Editing a minibinder against archaeal translation initiation factor 2 subunit beta

The target was translation initiation factor 2 subunit beta, from Archaea.

Target sequence: MAEYDYDELLNRAQNEVKDPEKTQKSRFEIPKADVYKEGNVTIINNLLTIAKKFNRDPDHLIKFLADKLGTSGKKKDEKASFKGSFSQNYINNRIKEYTETYLFCYECKSPDTRFVKVDDVKMLKCDACGARKSLQSVTK

Starting binder sequence: SPAYQNIFLKELKKAAREKDKKKAIRIARKLIRYLKRLKRKMPGAKFRIEVMIDFAKEMLEKIENN

Backbone model:
């Protein structure tokens, strides 16, 4: 019976746990927005699913998107609606911008981060490397 | 720190080195169950653990297709 060589998989696994920075961002699959347009309203059908994937408050994501789209937005059920007509690609690029600002660790690029508050300063805390970044200096 | 990362690598190697196909499948499946439980206990490491689950599932698939 031929013995299988799994060394390539084992090497990839070892490299991933030792140096996630270069592979972590490309491996983290940002869900694509499911966009539906009705009149002058753009609806993201899966907004809450996206926020859940990020382990983030959907209201925070909605406010970020509303600000970036230059409009108002609100949550209803699993969906979010935004006044105006916006393409799915444009929305997906704004969601990517959200992850760069509020999800990925600024030091190690891990998405295993959370918001914490230290002495009324909002911080992004990385649970992978322990880094903390003040969010007071980022726009919106 | 990353004790669970060491467990992941050790058990993945153990499955890869096991000559008995049925036992190798059990090791890989046990590792997947461990990682899924760990993901629920450690929501701040959710995505790192999901990557490890993906590797364990890839190993299981390779063993099953042998």
């Amino acid at each position: 019976m031929a013995e299988y060589d799994y060394d390539e998989l084992l090497n990839r696994a070892q490299n991933e746990v030792k140096d996630p920075e270069k592979t972590q961002k490309s491996r983290f699959e940002i869900p694509k927005a499911d966009v539906y347009k009705e009149g002058n309203v753009t609806i993201i059908n899966n907004l809450l699913t996206i926020a859940k994937k990020f382990n983030r408050d959907p209201d925070h994501l909605i406010k970020f998107l509303a600000d970036k789209l230059g409009t108002s937005g609100k949550k209803k059920d699993e969906k979010a609606s935004f006044k105006g007509s916006f393409s799915q690609n444009y929305i997906n690029n704004r969601i990517k911008e959200y992850t760069e600002t509020y999800l990925f660790c600024y030091e190690c690029k891990s998405p295993d981060t959370r918001f914490v508050k230290v002495d009324d300063v909002k911080m992004l805390k990385c649970d992978a490397c322990g880094a903390r970044k003040s969010l007071q200096s980022v726009t919106k | 720190s990353p004790a669970y990362q060491n467990i992941f690598l050790k058990e993945l190697k153990k499955a890869a080195r096991e000559k008995d196909k049925k036992k190798a499948i059990r090791i890989a499946r046990k590792l997947i169950r461990y990682l899924k439980r760990l993901k629920r206990k450690m929501p701040g490491a959710k995505f790192r653990i999901e990557v490890m689950i993906d590797f364990a599932k890839e190993m299981l698939e390779k063993i099953e297709n042998n």

All structures and binding effects described here were predicted by a model, and none was measured in an experiment.

Step 1. Val51Ser changed a residue in the binder's third helix that rested against the target's Glu16. The calculation disfavored the edit, and the starting design was kept. The variant could not be placed reliably on the target. A small, polar serine probably offered less packing surface than valine.

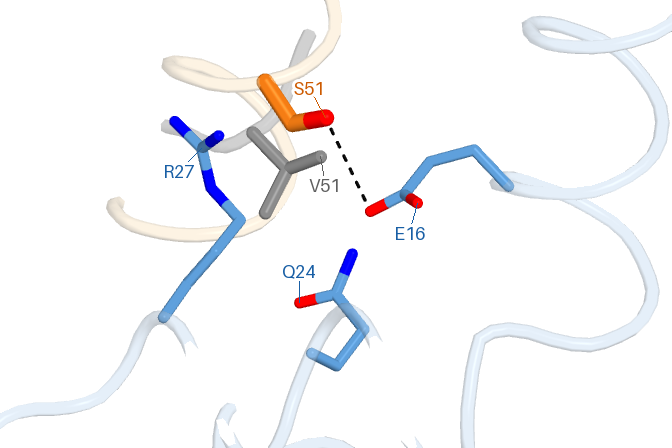
Val51Ser near target Glu16, Gln24 and Arg27, with the old side chain in gray, the new one in orange and target residues in blue. Dashes in these pictures mark polar contacts in a single prediction; the description keeps to bonds found in a majority of the models.

Step 2. Gly44Lys+Phe47Tyr+Ile63Val altered a loop glycine that grazed target Asp112, Thr113 and Asp127, and two third-helix residues. Phe47 lay against target Phe28 and Pro111, its backbone hydrogen-bonded to Asp112, while Ile63 touched target Tyr6. By the model, this variant was less likely to bind. It had no dependable pose, and the loss could not be assigned to any one edit.

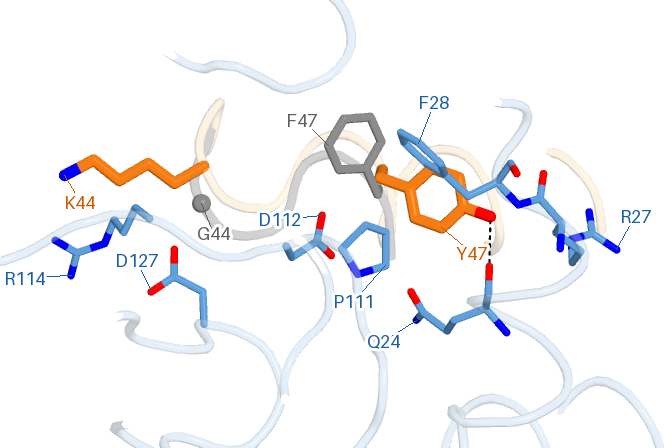
Phe47Tyr and Gly44Lys, with target residues including Phe28, Pro111, Asp112 and Asp127.

Step 3. In Arg17Trp+Phe55Glu+Ile63Leu, the original arginine only brushed target Asp7 and Leu10, the phenylalanine sat among target Leu9, Arg12, Ala13, Glu16 and Arg27, and the isoleucine met target Tyr6. The combination was predicted to be very harmful, and no trustworthy complex emerged. Replacing an aromatic ring with a negative charge beside Glu16 was a plausible cause, although it was not tested alone.

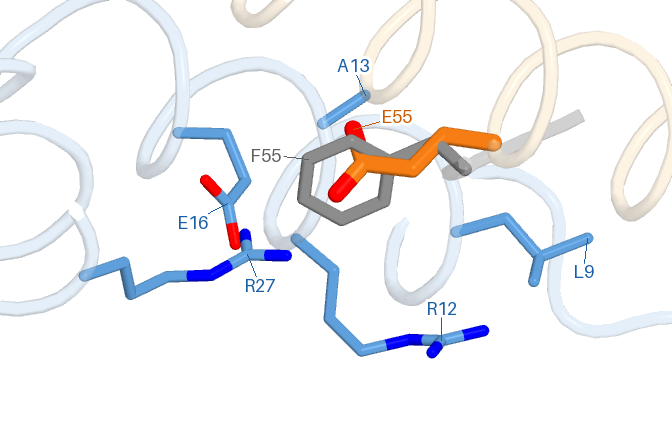
Phe55Glu among target Leu9, Arg12, Ala13, Glu16 and Arg27.

Step 4. Lys62Ser shortened a third-helix side chain that lay along the target's Tyr6 and Leu9. Predicted binding was about the same, and the edit was not kept. Serine still reached Tyr6 but not Leu9, suggesting that neither the lysine's length nor its charge was essential.

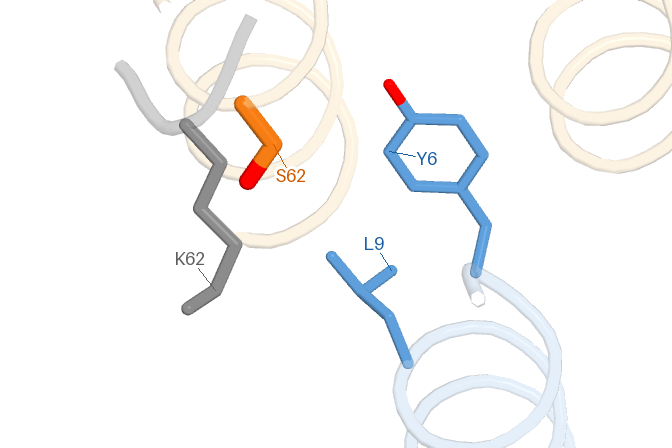
Lys62Ser beside target Tyr6 and Leu9.

Step 5. Asn66Trp replaced the binder's last residue, which touched target Tyr4 and hydrogen-bonded to target Tyr6. The modelled interface deteriorated. Tryptophan made only glancing contact with Tyr6, although elsewhere binder Arg48 gained contact with target Gln24. The bulky ring may have been hard to accommodate at this end of the interface.

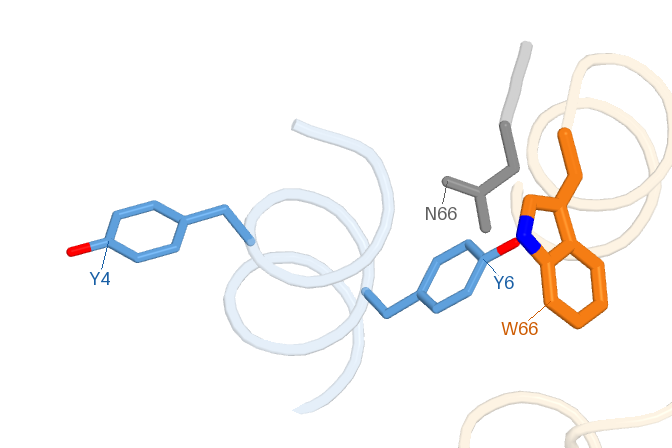
Asn66Trp beside target Tyr4 and Tyr6.

Step 6. Phe55Ile exchanged the ring lying among target Leu9, Arg12, Ala13, Glu16 and Arg27 for a branched aliphatic side chain. The edit was expected to reduce affinity, and the model found no convincing placement. Hydrophobicity alone appeared insufficient here: a broad, flat ring can cover the nonpolar stems of charged residues in a way that isoleucine probably could not.

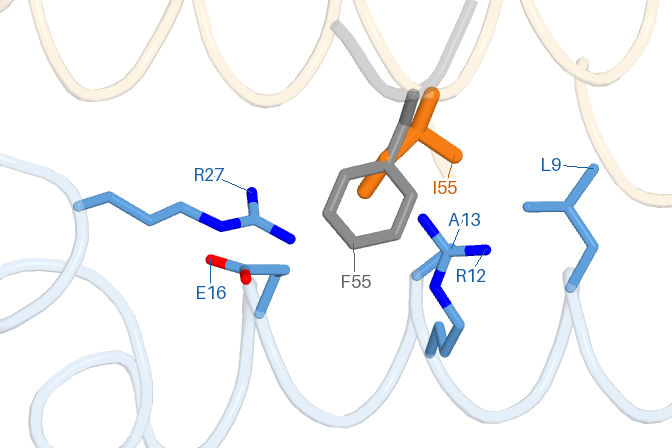
Phe55Ile among target Leu9, Arg12, Ala13, Glu16 and Arg27.

Step 7. Phe8Thr+Lys46Glu+Phe47Trp involved two binder helices. Phe8, in the first, touched target Ala13 and Val17. In the third, Lys46 hydrogen-bonded to the backbone of target Lys52, Phe47 met target Phe28 and Pro111, and both bonded through their backbones to target Asp112. The calculation disfavored the set and left its pose uncertain. Lost packing, a lost hydrogen-bond donor or an oversized ring could each have contributed.

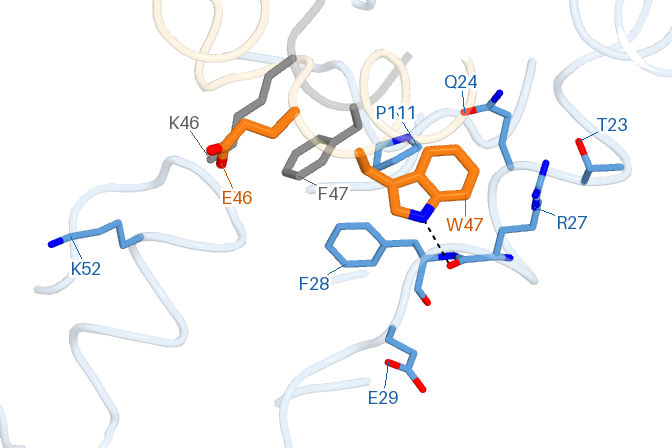
Phe47Trp and Lys46Glu, with target residues including Arg27, Phe28, Lys52 and Pro111.

Step 8. Lys46Arg changed only the lysine that bonded to the backbone of target Lys52. It was predicted to be harmless but brought no gain and was set aside. Arginine bonded to the backbone of target Lys53 instead and kept its own backbone bond to target Asp112. Either long, positive hydrogen-bond donor seemed to serve.

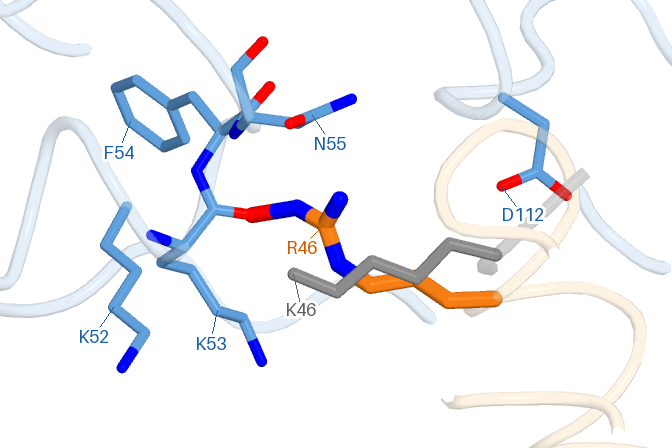
Lys46Arg near target Lys52, Lys53, Phe54, Asn55 and Asp112.

Step 9. Leu9Val+Leu12Phe+Met59Glu altered the binder's hydrophobic face. Its first-helix Leu9 touched target Ala13, Gln14 and Val17, its Leu12 touched target Leu10, and its third-helix Met59 lay against target Tyr6, Leu9 and Leu10. The variant was much less likely to bind, by the model, and had no reliable pose. Burying a glutamate in that nonpolar patch may have been costly, but crowding by the new phenylalanine was also possible.

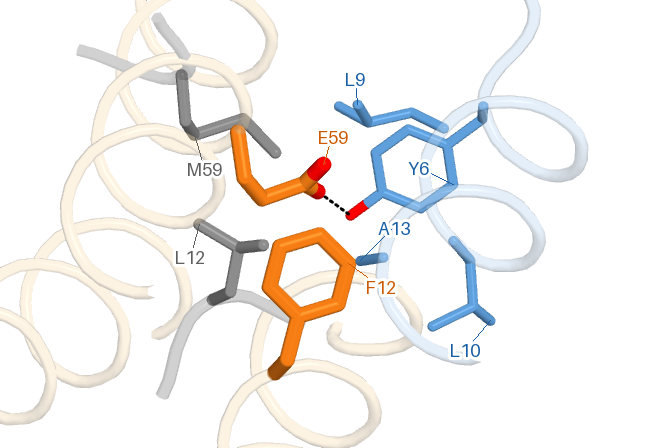
Met59Glu and Leu12Phe near target Tyr6, Leu9, Leu10 and Ala13.

Step 10. Ala45Phe enlarged a binder loop residue that scarcely reached target Asp112. The calculation showed no clear preference, so alanine stayed. The ring settled against target Asp127, but a nonpolar group presumably gained little from an acidic neighbor.

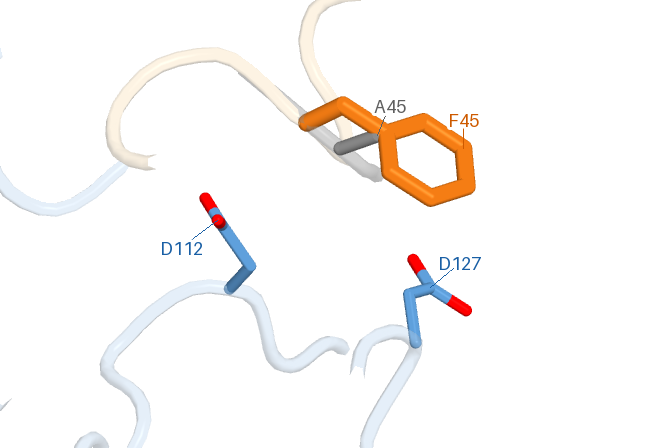
Ala45Phe near target Asp112 and Asp127.

Step 11. Leu9Val, now alone, trimmed the binder leucine that contacted target Ala13, Gln14 and Val17. Expected affinity hardly changed, and the edit was not adopted. Valine retained only the Val17 contact. This tolerance suggested that the loss in step 9 came from the other edits or from the combination.

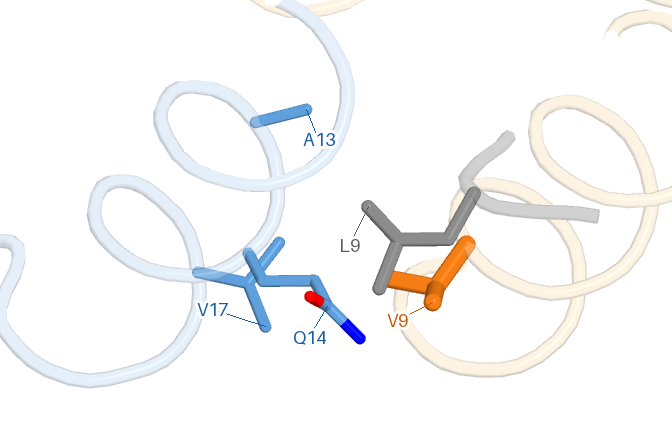
Leu9Val beside target Ala13, Gln14 and Val17.

Step 12. Asn66Val removed the terminal asparagine that touched target Tyr4 and hydrogen-bonded to target Tyr6. The edit was predicted to be neutral and was not kept. Like tryptophan in step 5, valine merely skimmed Tyr6. The hydrogen bond therefore seemed dispensable, and its loss alone was unlikely to explain tryptophan's result.

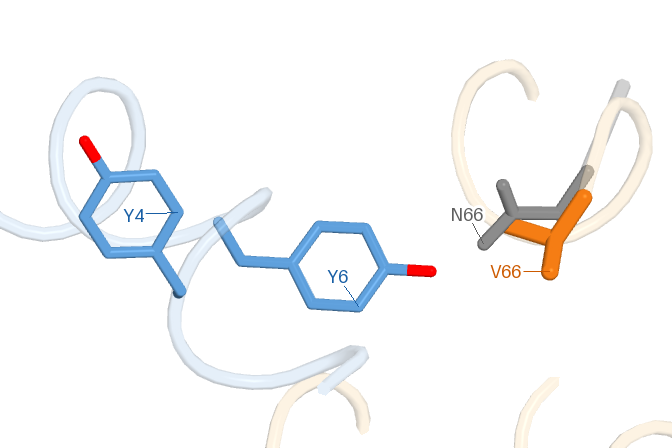
Asn66Val beside target Tyr4 and Tyr6.

Step 13. Gln5Ile replaced a first-helix glutamine that leaned on target Val17. The edit was expected to reduce affinity sharply, and the model could not settle on a bound arrangement. The contacts did not explain this, since isoleucine would ordinarily suit a neighboring valine.

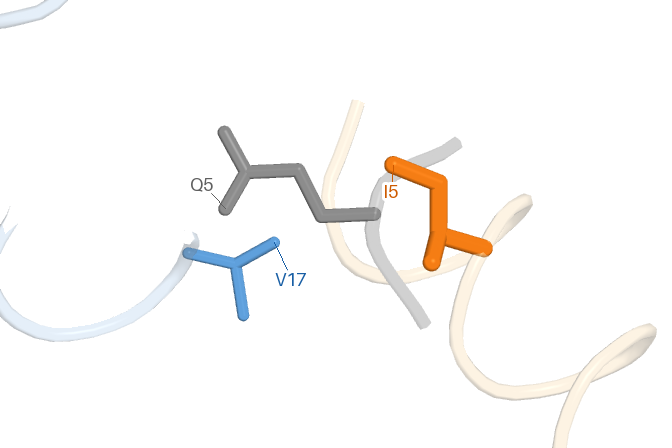
Gln5Ile beside target Val17, with the variant overlaid on the earlier design's pose.

Step 14. Lys19Ile changed a binder loop residue that had no consistent contact with the target. The modelled interface was about as good as before, and the starting sequence remained the best design so far. Isoleucine found no lasting partner either, so the position probably lay outside the binding surface.

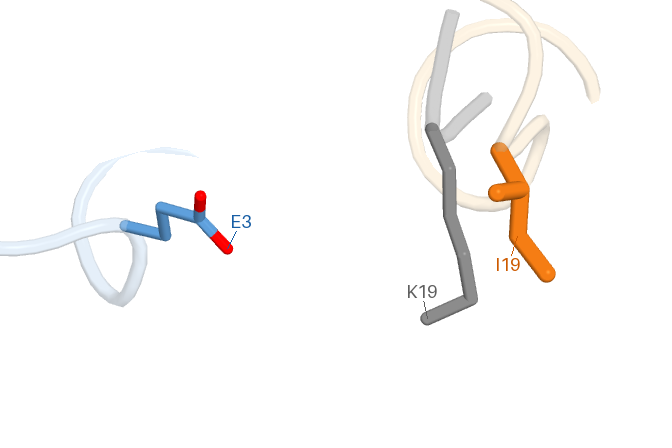
Lys19Ile shown with target Glu3.

Step 15. Gly44His+Ala45Lys+Arg48Met changed the start of the third helix and the loop before it. Gly44 lightly touched target Asp112, Thr113 and Asp127, and Ala45 grazed Asp112. Arg48 lay against target Pro20, with its backbone bonded to Asp112. The modelled interface improved, and this became the best design so far. His44 met target Arg114 and Asp127, Lys45 also met Asp127, and Met48 added target Val17 while keeping the arginine's contacts. Binder Phe47 and Val51 now reached target Thr23, and binder Met52 reached Val17. Broader packing was a likely reason, though this step did not separate the edits.

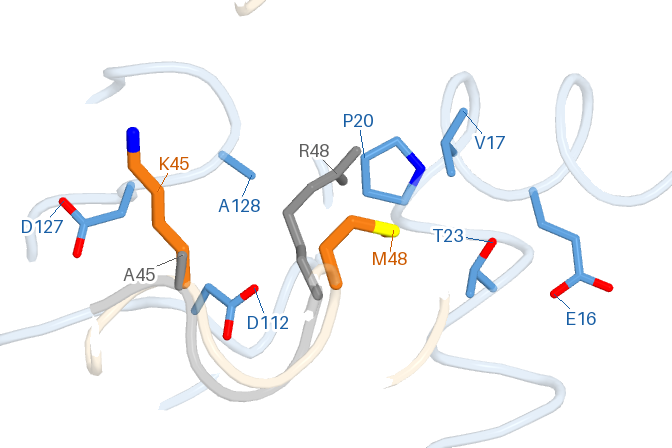
Arg48Met and Ala45Lys, with target residues including Val17, Pro20, Thr23, Asp112 and Asp127.

Step 16. Lys45Ala restored the original alanine in place of the lysine lying against target Asp127. The calculation strongly favored the edit, and the variant, still carrying His44 and Met48, became the best design so far. Alanine only brushed target Asp112, so the contacts did not explain the gain. Since phenylalanine had been tolerated here in the starting design, lysine's charge or flexibility may have mattered more than its size. A favorable group of edits had evidently included an unfavorable one.

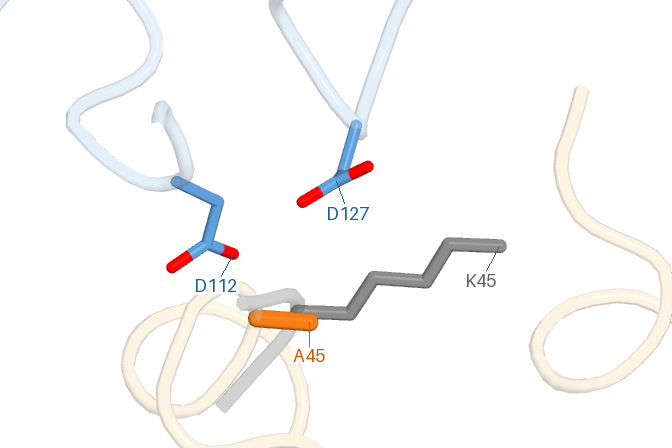
Lys45Ala near target Asp112 and Asp127.

Step 17. Val51Leu+Phe55Lys+Lys62Ile ran along the third helix. In the best design so far, Val51 touched target Thr23 and Arg27, Phe55 covered target Leu9, Arg12, Ala13 and Glu16, and Lys62 met target Tyr6 and Leu9. The set was predicted to be very harmful. Leu51 shifted to target Gln24, and Ile62 touched target Asp5 and Tyr6. Lys55 kept Ala13 and formed a salt bridge with Glu16, but sat near the like charge of Arg12. Binder Tyr4 and Gln5 gained hydrogen bonds to the target backbone at Asp127 and Ala128, while binder His44, Lys46 and Phe47 lost their respective links to Asp127, Lys52 and Thr23. Losing the ring at position 55 was a likely contributor, consistent with step 6, but that edit was not isolated.

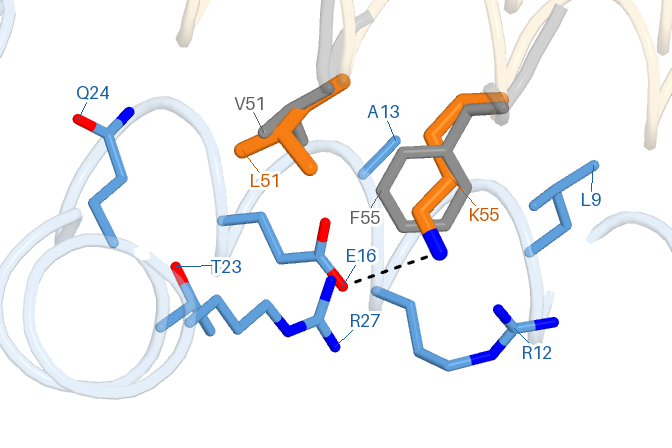
Phe55Lys and Val51Leu, with target residues including Arg12, Glu16, Thr23, Gln24 and Arg27.

Step 18. Met48Arg put arginine back where methionine nestled against target Val17, Pro20 and Thr23. The modelled interface deteriorated markedly, so methionine stayed. Arginine kept the backbone bond to target Asp112, touched Asp112 and Ala128, and hydrogen-bonded to the backbone of Val17. Elsewhere, binder Val51 lost Thr23, and salt bridges from binder Arg17 and Asp54 to target Asp7 and Arg27 disappeared. This single reversal suggested that the largely nonpolar patch preferred an uncharged, flexible side chain.

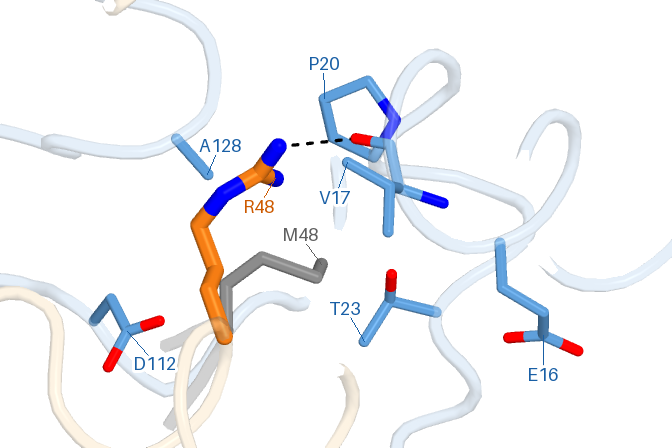
Met48Arg, with target residues including Val17, Pro20, Thr23, Asp112 and Ala128.

Step 19. His44Met replaced the loop histidine that lay against target Arg114 and Asp127. By the model, the variant was far less likely to bind, and histidine was retained. Methionine reached Asp127 but not Arg114. Histidine's flat, polar ring probably suited this pair of charged residues better than a nonpolar chain did.

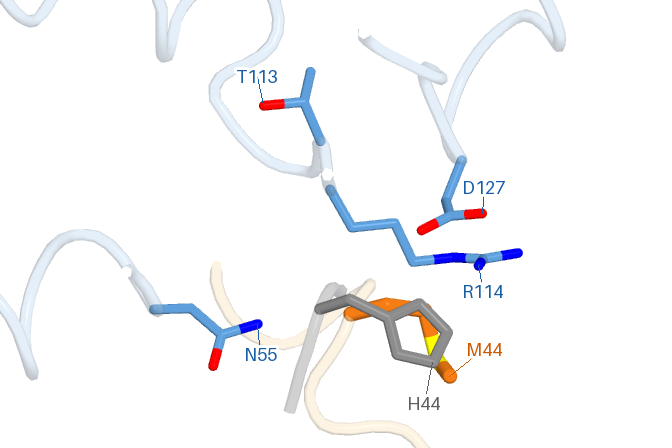
His44Met near target Asn55, Thr113, Arg114 and Asp127.

The best design overall came from step 16 and differed from the start by Gly44His+Arg48Met. The calculation strongly favored it over the starting design, and its interface was predicted with confidence.

Final binder sequence: SPAYQNIFLKELKKAAREKDKKKAIRIARKLIRYLKRLKRKMPHAKFMIEVMIDFAKEMLEKIENN

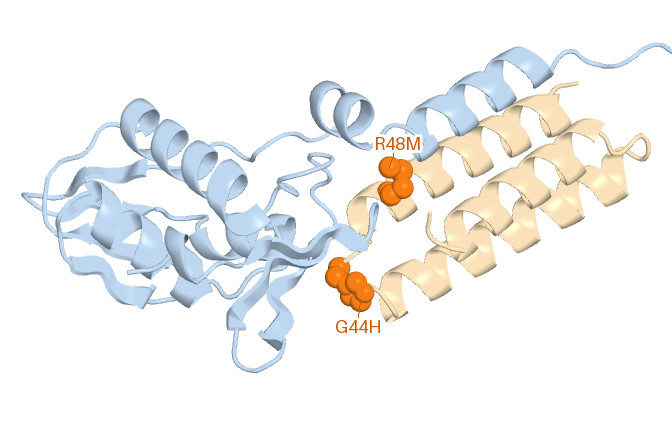
The whole final complex, with the target in pale blue, the binder in pale orange and the side chains of His44 and Met48 as orange spheres.

The predictions favored a binder that covered the target's helical surface from Tyr6 to Val17 with nonpolar residues, including Phe8, Leu12, Phe55 and Met59, and held target Asp112 through the backbone of positions 46 to 48. Single edits supported histidine at 44 against target Arg114 and Asp127, methionine at 48 against target Val17, Pro20 and Thr23, and an aromatic ring at 55. They also favored valine over serine at 51 and glutamine over isoleucine at 5. Position 46 accepted lysine or arginine, while binder positions 9, 19 and 62 tolerated the single edits tried.

The calculations argued against lysine at 45, arginine at 48, methionine at 44 and tryptophan at 66. With less certainty, because those edits came in groups, they also argued against charged side chains at 55 or 59, where this target appeared to want nonpolar packing.